# Nanobody design against hydroxymyristoyl-ACP dehydratase

The target is hydroxymyristoyl-ACP dehydratase from Bacteroidales.

Target sequence: MDNIVDLIPQRAPIIMVDEFMGMEGNHSKTRLLVKEENIFVNDGLLTECGLIEHIAQSAAARVGFIFKHKNLPIPIGYIGAVNDFILLSNPKKGDLIVTDIEIITEVLNITLIQAHCYVENELVASSKMKIFLETNEA

Starting nanobody, numbered sequentially along the chain: QVQLQESGGGLVQAGGSLRLSCAASGNISSFLLIGWYRQAPGKEREFVAGISGSGTYYADSVKGRFTISRDNAKNTVYLQMNSLKPEDTAVYYCAATKAGAFYMYWGQGTQVTVSS

Predicted starting complex, target first:
Amino acid sequence: MDNIVDLIPQRAPIIMVDEFMGMEGNHSKTRLLVKEENIFVNDGLLTECGLIEHIAQSAAARVGFIFKHKNLPIPIGYIGAVNDFILLSNPKKGDLIVTDIEIITEVLNITLIQAHCYVENELVASSKMKIFLETNEA
Amino acid sequence: QVQLQESGGGLVQAGGSLRLSCAASGNISSFLLIGWYRQAPGKEREFVAGISGSGTYYADSVKGRFTISRDNAKNTVYLQMNSLKPEDTAVYYCAATKAGAFYMYWGQGTQVTVSS
């Protein structure tokens, strides 16, 4: 099991993924226990911005996993766009979020993903995101 | 690209104080987090203190002794370190990240040495 700090560049206190649970095909899974002290928790609820950051870090963890297991340097990158973000409910402190990242399209250095976030197997949020990687640049 | 430049490190006796500064080339209010990490010889780099839009954050080992603050007009973050102990000896790095980034910005570090 890979330690999350080996997969993503973020460090405490801004880590928004507890564990990369693995990948199969074009899907990967992550989890996050919502803690009261989390910087994105307000009045016991994880904010929309916190969910977006969690999704972004979940996508970064997938990239980190792939490159680490190929013995390649993990590329730098960023989220260039957030599309179709839907919030069905705000996760609350004590909730365990399980997030699925699906790769929809990869063209050059751009990857479009679909994210689905669940608490107790119920969908709480979804979004599409464009990820830009700098893997081909000197 | 954001540049971070630390200053204010040095040698100080235990119980003393130092103030570190981190000047940023960009607008520091745009960061998800900007703050301080430190690395002692033979140890992993660890979080010390940080500022986000939601408040200030401190490692347990420095709470009550260190205070982080910022001056947005000067794009500068400060770490006031009081009641210094020999175990605070480390290279102190300014660091920042933006929401949605797959990277962190790091300064070059400034040495703090606390003598007994």

All structures and binding effects described here are computed predictions, not laboratory measurements.

## 1. F102W

The binder's F102, in CDR3, nestles among target A59, A60, G77, I79, I131 and L133, and its backbone hydrogen-bonds to that of G77. The F102W variant shows poorer predicted binding. The model cannot place it reliably on the target, perhaps because the larger indole overfills this hydrophobic pocket. The starting sequence remains the working design.

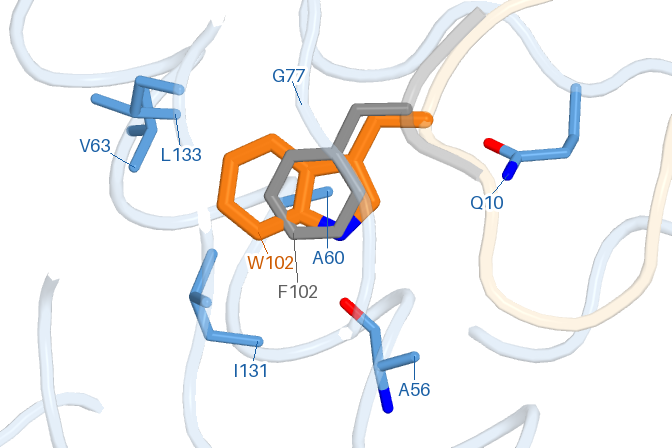
F102W beside target A60, G77, I131 and L133, with the old side chain gray, the new one orange and target residues blue. Only one of the repeated predictions is pictured each time, with dashes for its possible hydrogen bonds; the text follows the consensus of the predictions, so the two can differ.

## 2. Y103F

Next along CDR3, Y103 rests against target I76. Within the binder, the Y103F change does not appreciably alter predicted affinity for the target. Phenylalanine keeps the I76 contact, suggesting that the tyrosine hydroxyl contributes little. Y103 stays.

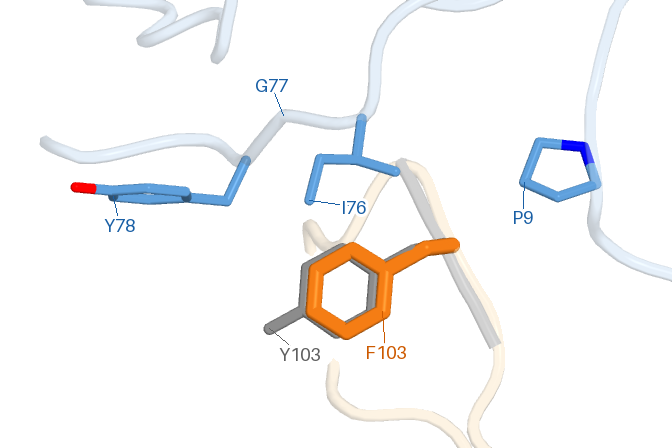
Y103F with target P9, I76, G77 and Y78.

## 3. F102I

This mutation puts a branched aliphatic side chain in place of the ring that touches target A59, A60, G77, I79, I131 and L133. The prediction for F102I is a large loss in affinity. No dependable bound structure emerges. Isoleucine is hydrophobic too, but it is shorter and branches next to the backbone, so it probably cannot fill the space as a flat ring does. F102 is retained.

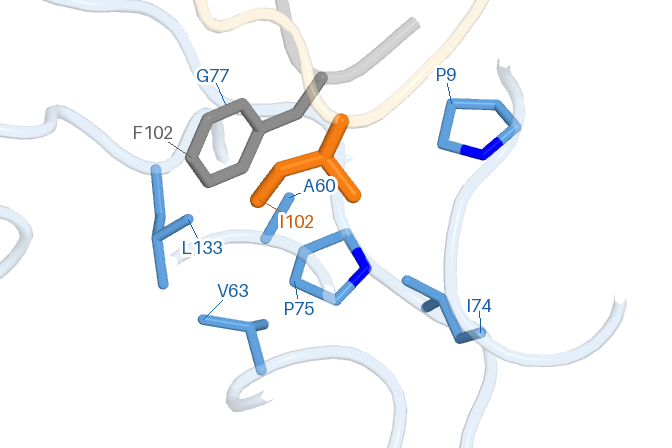
F102I near target A60, V63, G77 and L133.

## 4. F102Y

F102Y adds a hydroxyl to the same ring, in the pocket between the target's helical A59 and A60 and its strand residues I131 and L133. In the computational screen, it is predicted to weaken binding sharply. The binding mode becomes uncertain. The hydroxyl may be too much for the available space, or costly to bury among nonpolar side chains. The working design keeps F102.

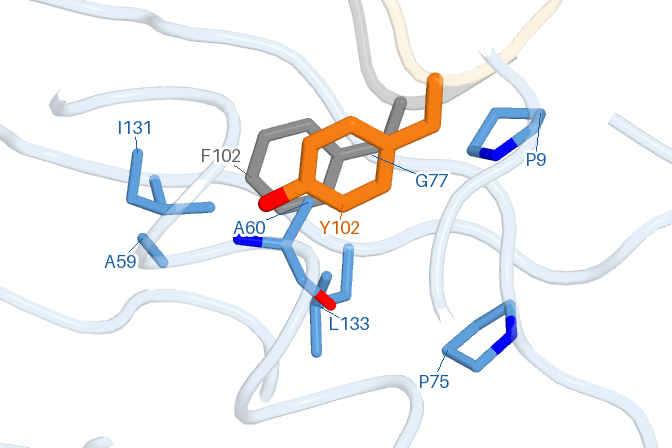
F102Y with target A59, A60, G77, I131 and L133.

## 5. Y103R

The binder's Y103, which leans on target I76, becomes a long, positively charged arginine. The Y103R variant shows better predicted binding. Arginine also lies against I76, plausibly using its aliphatic stem while its charged tip stays solvated. No new partner appears, so the contacts do not explain the gain. Y103R enters the working design.

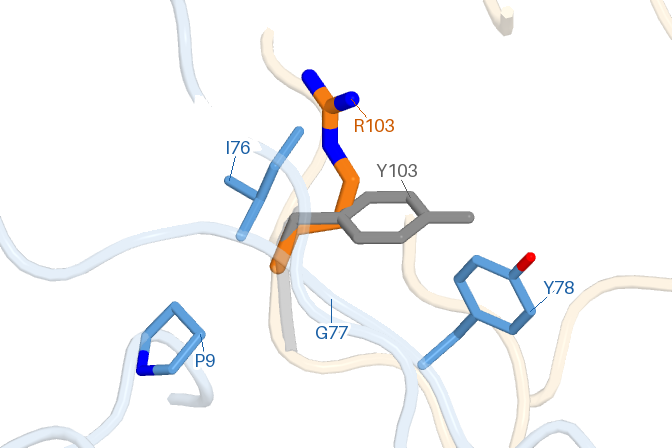
Y103R alongside target P9, I76, G77 and Y78.

## 6. L32N

In CDR1, L32 touches target F40 and E53. The L32N change greatly decreases the binder's predicted affinity. The model finds no convincing placement for this variant. Asparagine is close to leucine in size, but its polar amide is likely a poor partner for the ring of F40. L32 stays.

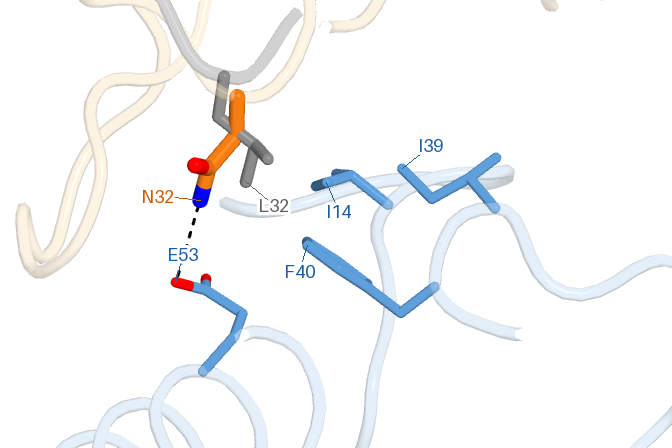
L32N near target I14, I39, F40 and E53.

## 7. R103K

The working design's R103 contacts target I76, and lysine preserves its positive charge. The computed verdict on R103K is a large loss in affinity. The complex is no longer modelled with confidence. Charge alone therefore seems not to account for arginine's advantage. Its flat guanidinium group may matter, since the flat rings of tyrosine and phenylalanine also hold the I76 contact. R103 is kept.

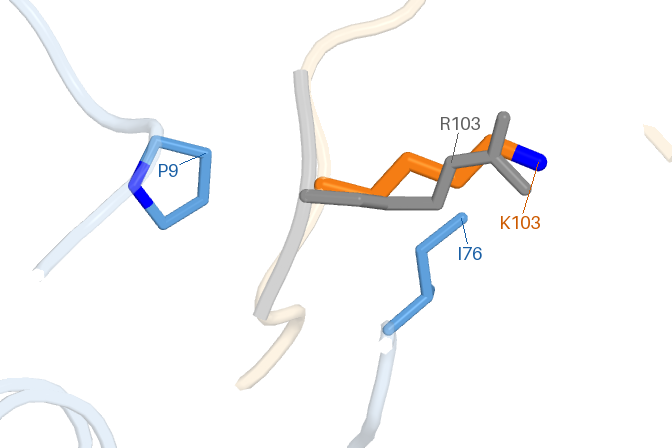
R103K beside target P9 and I76.

## 8. L32Y

Here tyrosine replaces the CDR1 leucine that sits against target F40 and E53. The screen predicts that L32Y weakens binding severely. Where this variant would sit on the target is unclear, and its long, rigid ring may simply not fit. Taken with L32N, this suggests that the site needs a nonpolar side chain of moderate size. The working design is unchanged.

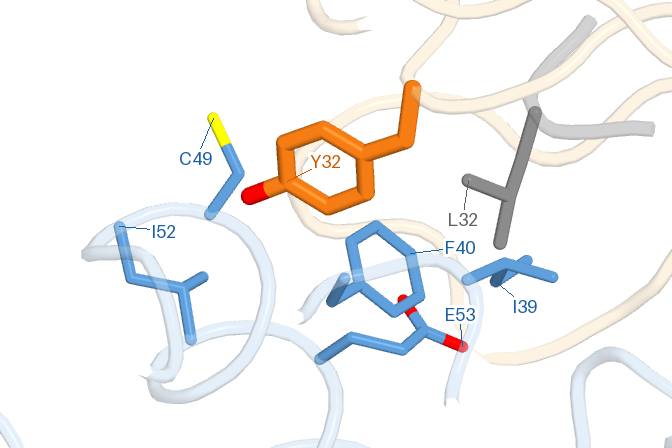
L32Y with target I39, F40, C49, I52 and E53.

## 9. G100V

G100 in CDR3 uses its backbone to hydrogen-bond with target E53 and with the backbone of target I79. The G100V variant shows much poorer predicted binding. Valine touches target I52, A56 and I79 and keeps the bond to E53, but the backbone bond to I79 disappears, as does the contact between binder L32 and E53. The side chain probably pushes the loop out of position, costing more than the added hydrophobic contact returns. G100 stays.

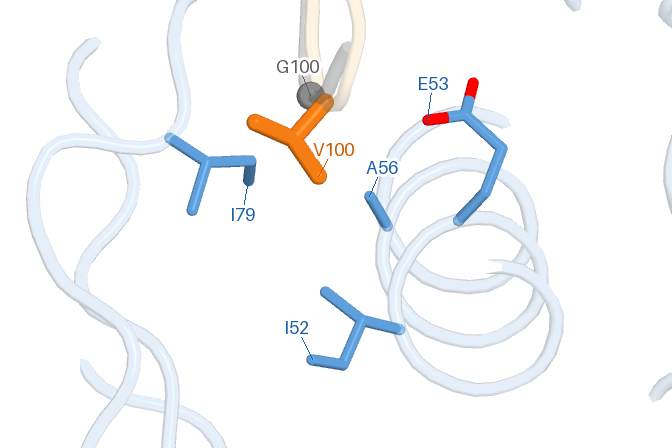
G100V among target I52, E53, A56 and I79.

## 10. T97V

Near the start of CDR3, T97 lies against target I14. The T97V change markedly decreases the binder's predicted affinity, and no reliable complex results. Valine has nearly the same shape and should suit an isoleucine neighbor, so the target contact does not explain the loss. One possibility is that the threonine hydroxyl helps hold the binder's own loop in shape. T97 is retained.

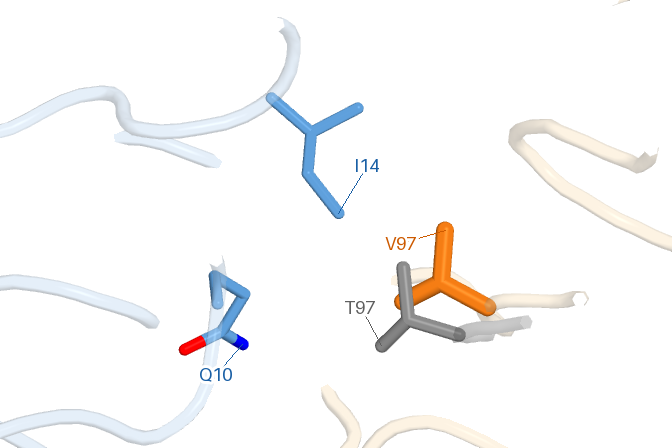
T97V next to target Q10 and I14.

## 11. A99L

The small A99 in CDR3 only grazes target E53. For A99L, the model points to a gain in affinity. Leucine reaches both I52 and E53 on the target helix, and binder F102 picks up a contact with target I76. The longer side chain likely covers hydrophobic surface that alanine leaves open. A99L joins Y103R in the working design.

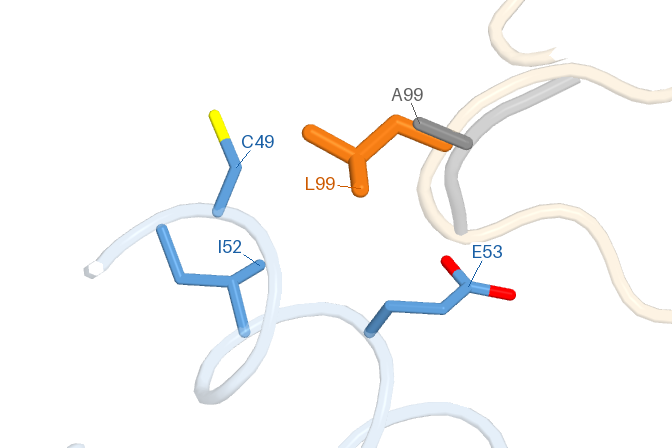
A99L with target C49, I52 and E53.

## 12. R103Y

With L99 in place, binder R103, still against target I76, reverts to the starting tyrosine. In the screen, R103Y is predicted to weaken binding. Tyrosine touches target I76 and G77, and binder F47 gains a contact with target A12, while binder F102 loses its contact with I76. These shifts offer no clear reason for the drop, but the preference for arginine agrees with step 5. R103 stays.

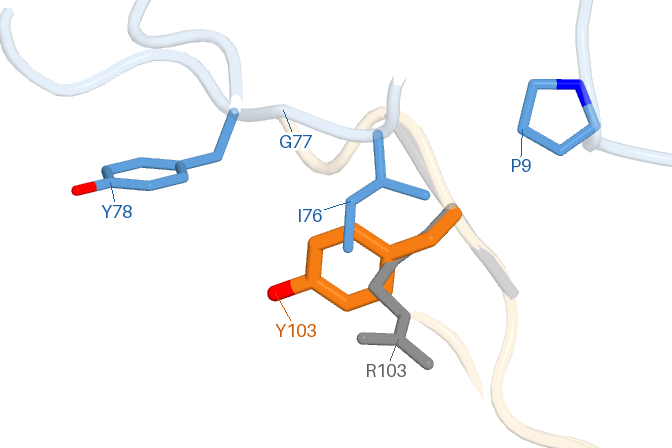
R103Y beside target P9, I76, G77 and Y78.

## 13. A101V

The backbone of A101, in CDR3, hydrogen-bonds to target Q10. The A101V variant shows far poorer predicted binding. That bond survives, but the neighbors shift. Binder L99 gains target F40, and binder L32 loses target E53. Binder F102 gains target A56 while losing A59 and I76. A branched side chain here seems to unseat the loop and disturb the fit of the adjacent phenylalanine. A101 is kept.

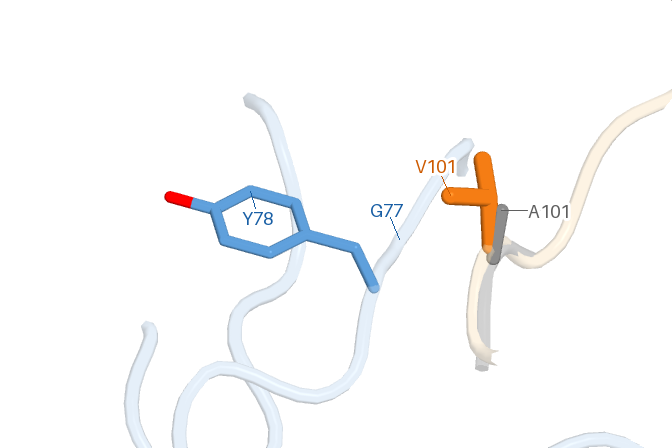
A101V near target G77 and Y78.

## 14. L99P

The working design's L99 covers target I52 and E53. The L99P change decreases the binder's predicted affinity. Proline only brushes E53, much as alanine did, which supports the idea that reaching I52 is what makes leucine useful. Its ring may also constrain the loop backbone. L99 stays.

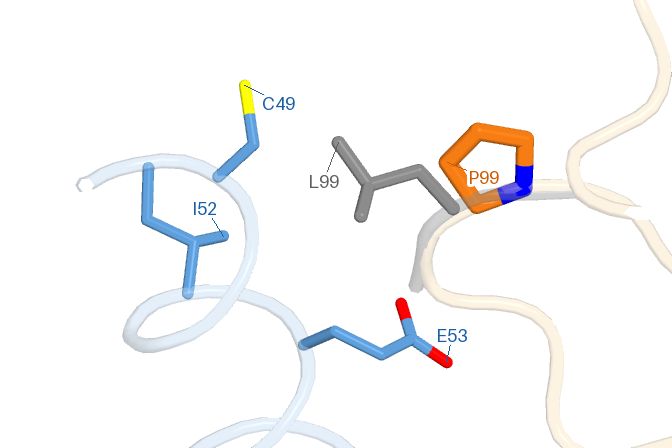
L99P with target C49, I52 and E53.

## 15. L33F

L33 in CDR1 sits against P13 and I14 in a target loop. The computed outlook for L33F is a gain in affinity. Phenylalanine keeps the same partners, so any explanation is tentative, but a broad ring may cover this nonpolar patch more fully, and aromatic rings often stack well on proline. L33F is carried into the working design.

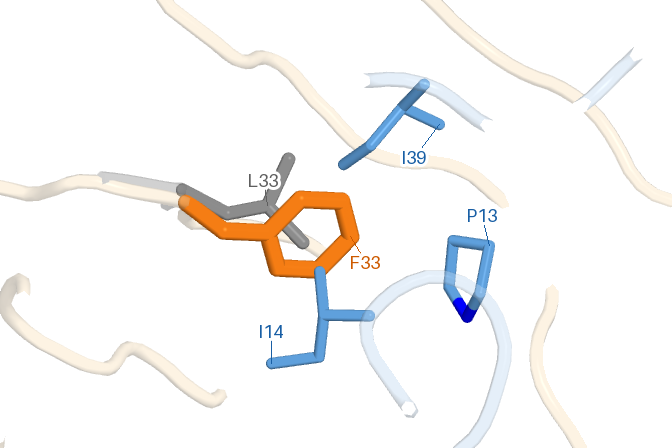
L33F beside target P13, I14 and I39.

## 16. S52H

The binder's S52, in CDR2, makes only glancing contact with target I39. The screen predicts that S52H strengthens binding. Histidine settles against target I39 and F40, while binder S54 loses its hydrogen bond to the I39 backbone. The ring's added contact apparently outweighs that bond. S52H is adopted.

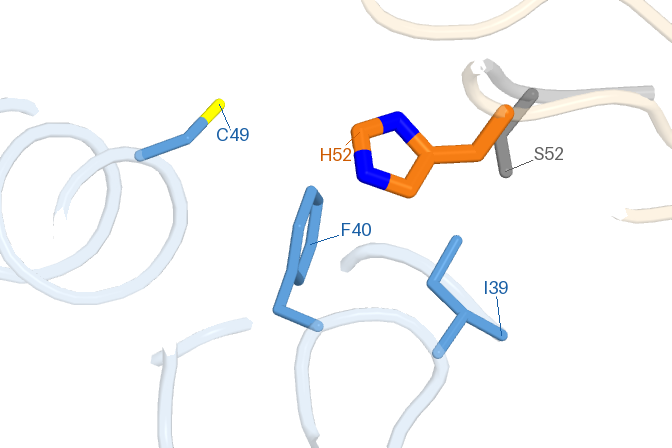
S52H with target I39, F40 and C49.

## Final design

The best design carries L33F/S52H/A99L/Y103R. It is predicted to bind far better than the starting nanobody, and its interface is modelled with confidence.

Final sequence: QVQLQESGGGLVQAGGSLRLSCAASGNISSFLFIGWYRQAPGKEREFVAGIHGSGTYYADSVKGRFTISRDNAKNTVYLQMNSLKPEDTAVYYCAATKLGAFRMYWGQGTQVTVSS

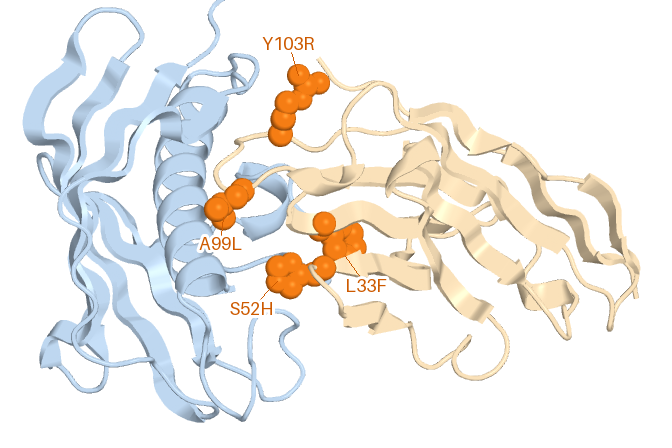
The final complex, with the target pale blue, the binder pale orange and the side chains that differ from the start as orange spheres.

## What this target wants from a binder

The predictions favor a closely fitted CDR3 built around F102, which occupies the target pocket formed by A59, A60, G77, I79, I131 and L133. Tryptophan is less favorable there, and isoleucine and tyrosine much less so. Binder G100, A101 and F102 also make backbone hydrogen bonds to target E53, I79, Q10 and G77. Glycine at 100 and alanine at 101 appear to preserve this fit, and valine is best avoided at either position.

Around that core, the predictions favor more coverage of nearby nonpolar surface. Binder L99 reaches target I52, F33 covers target P13, I14 and I39, and H52 meets target I39 and F40. Binder position 32 prefers leucine against target F40 and E53, with both asparagine and tyrosine strongly disfavored. Binder Y37, F47, Y57 and M104 also touch the target, but their preferences are untested.

Swaps that look conservative deserve caution. Binder position 97 favors threonine over valine beside target I14, and position 103 favors arginine against target I76, ahead of the aromatic rings tried and far ahead of lysine. Extra contacts are predicted to help most readily where a small side chain falls short of the target, as at binder positions 52 and 99, and to hurt where they come at the expense of the CDR3 fit.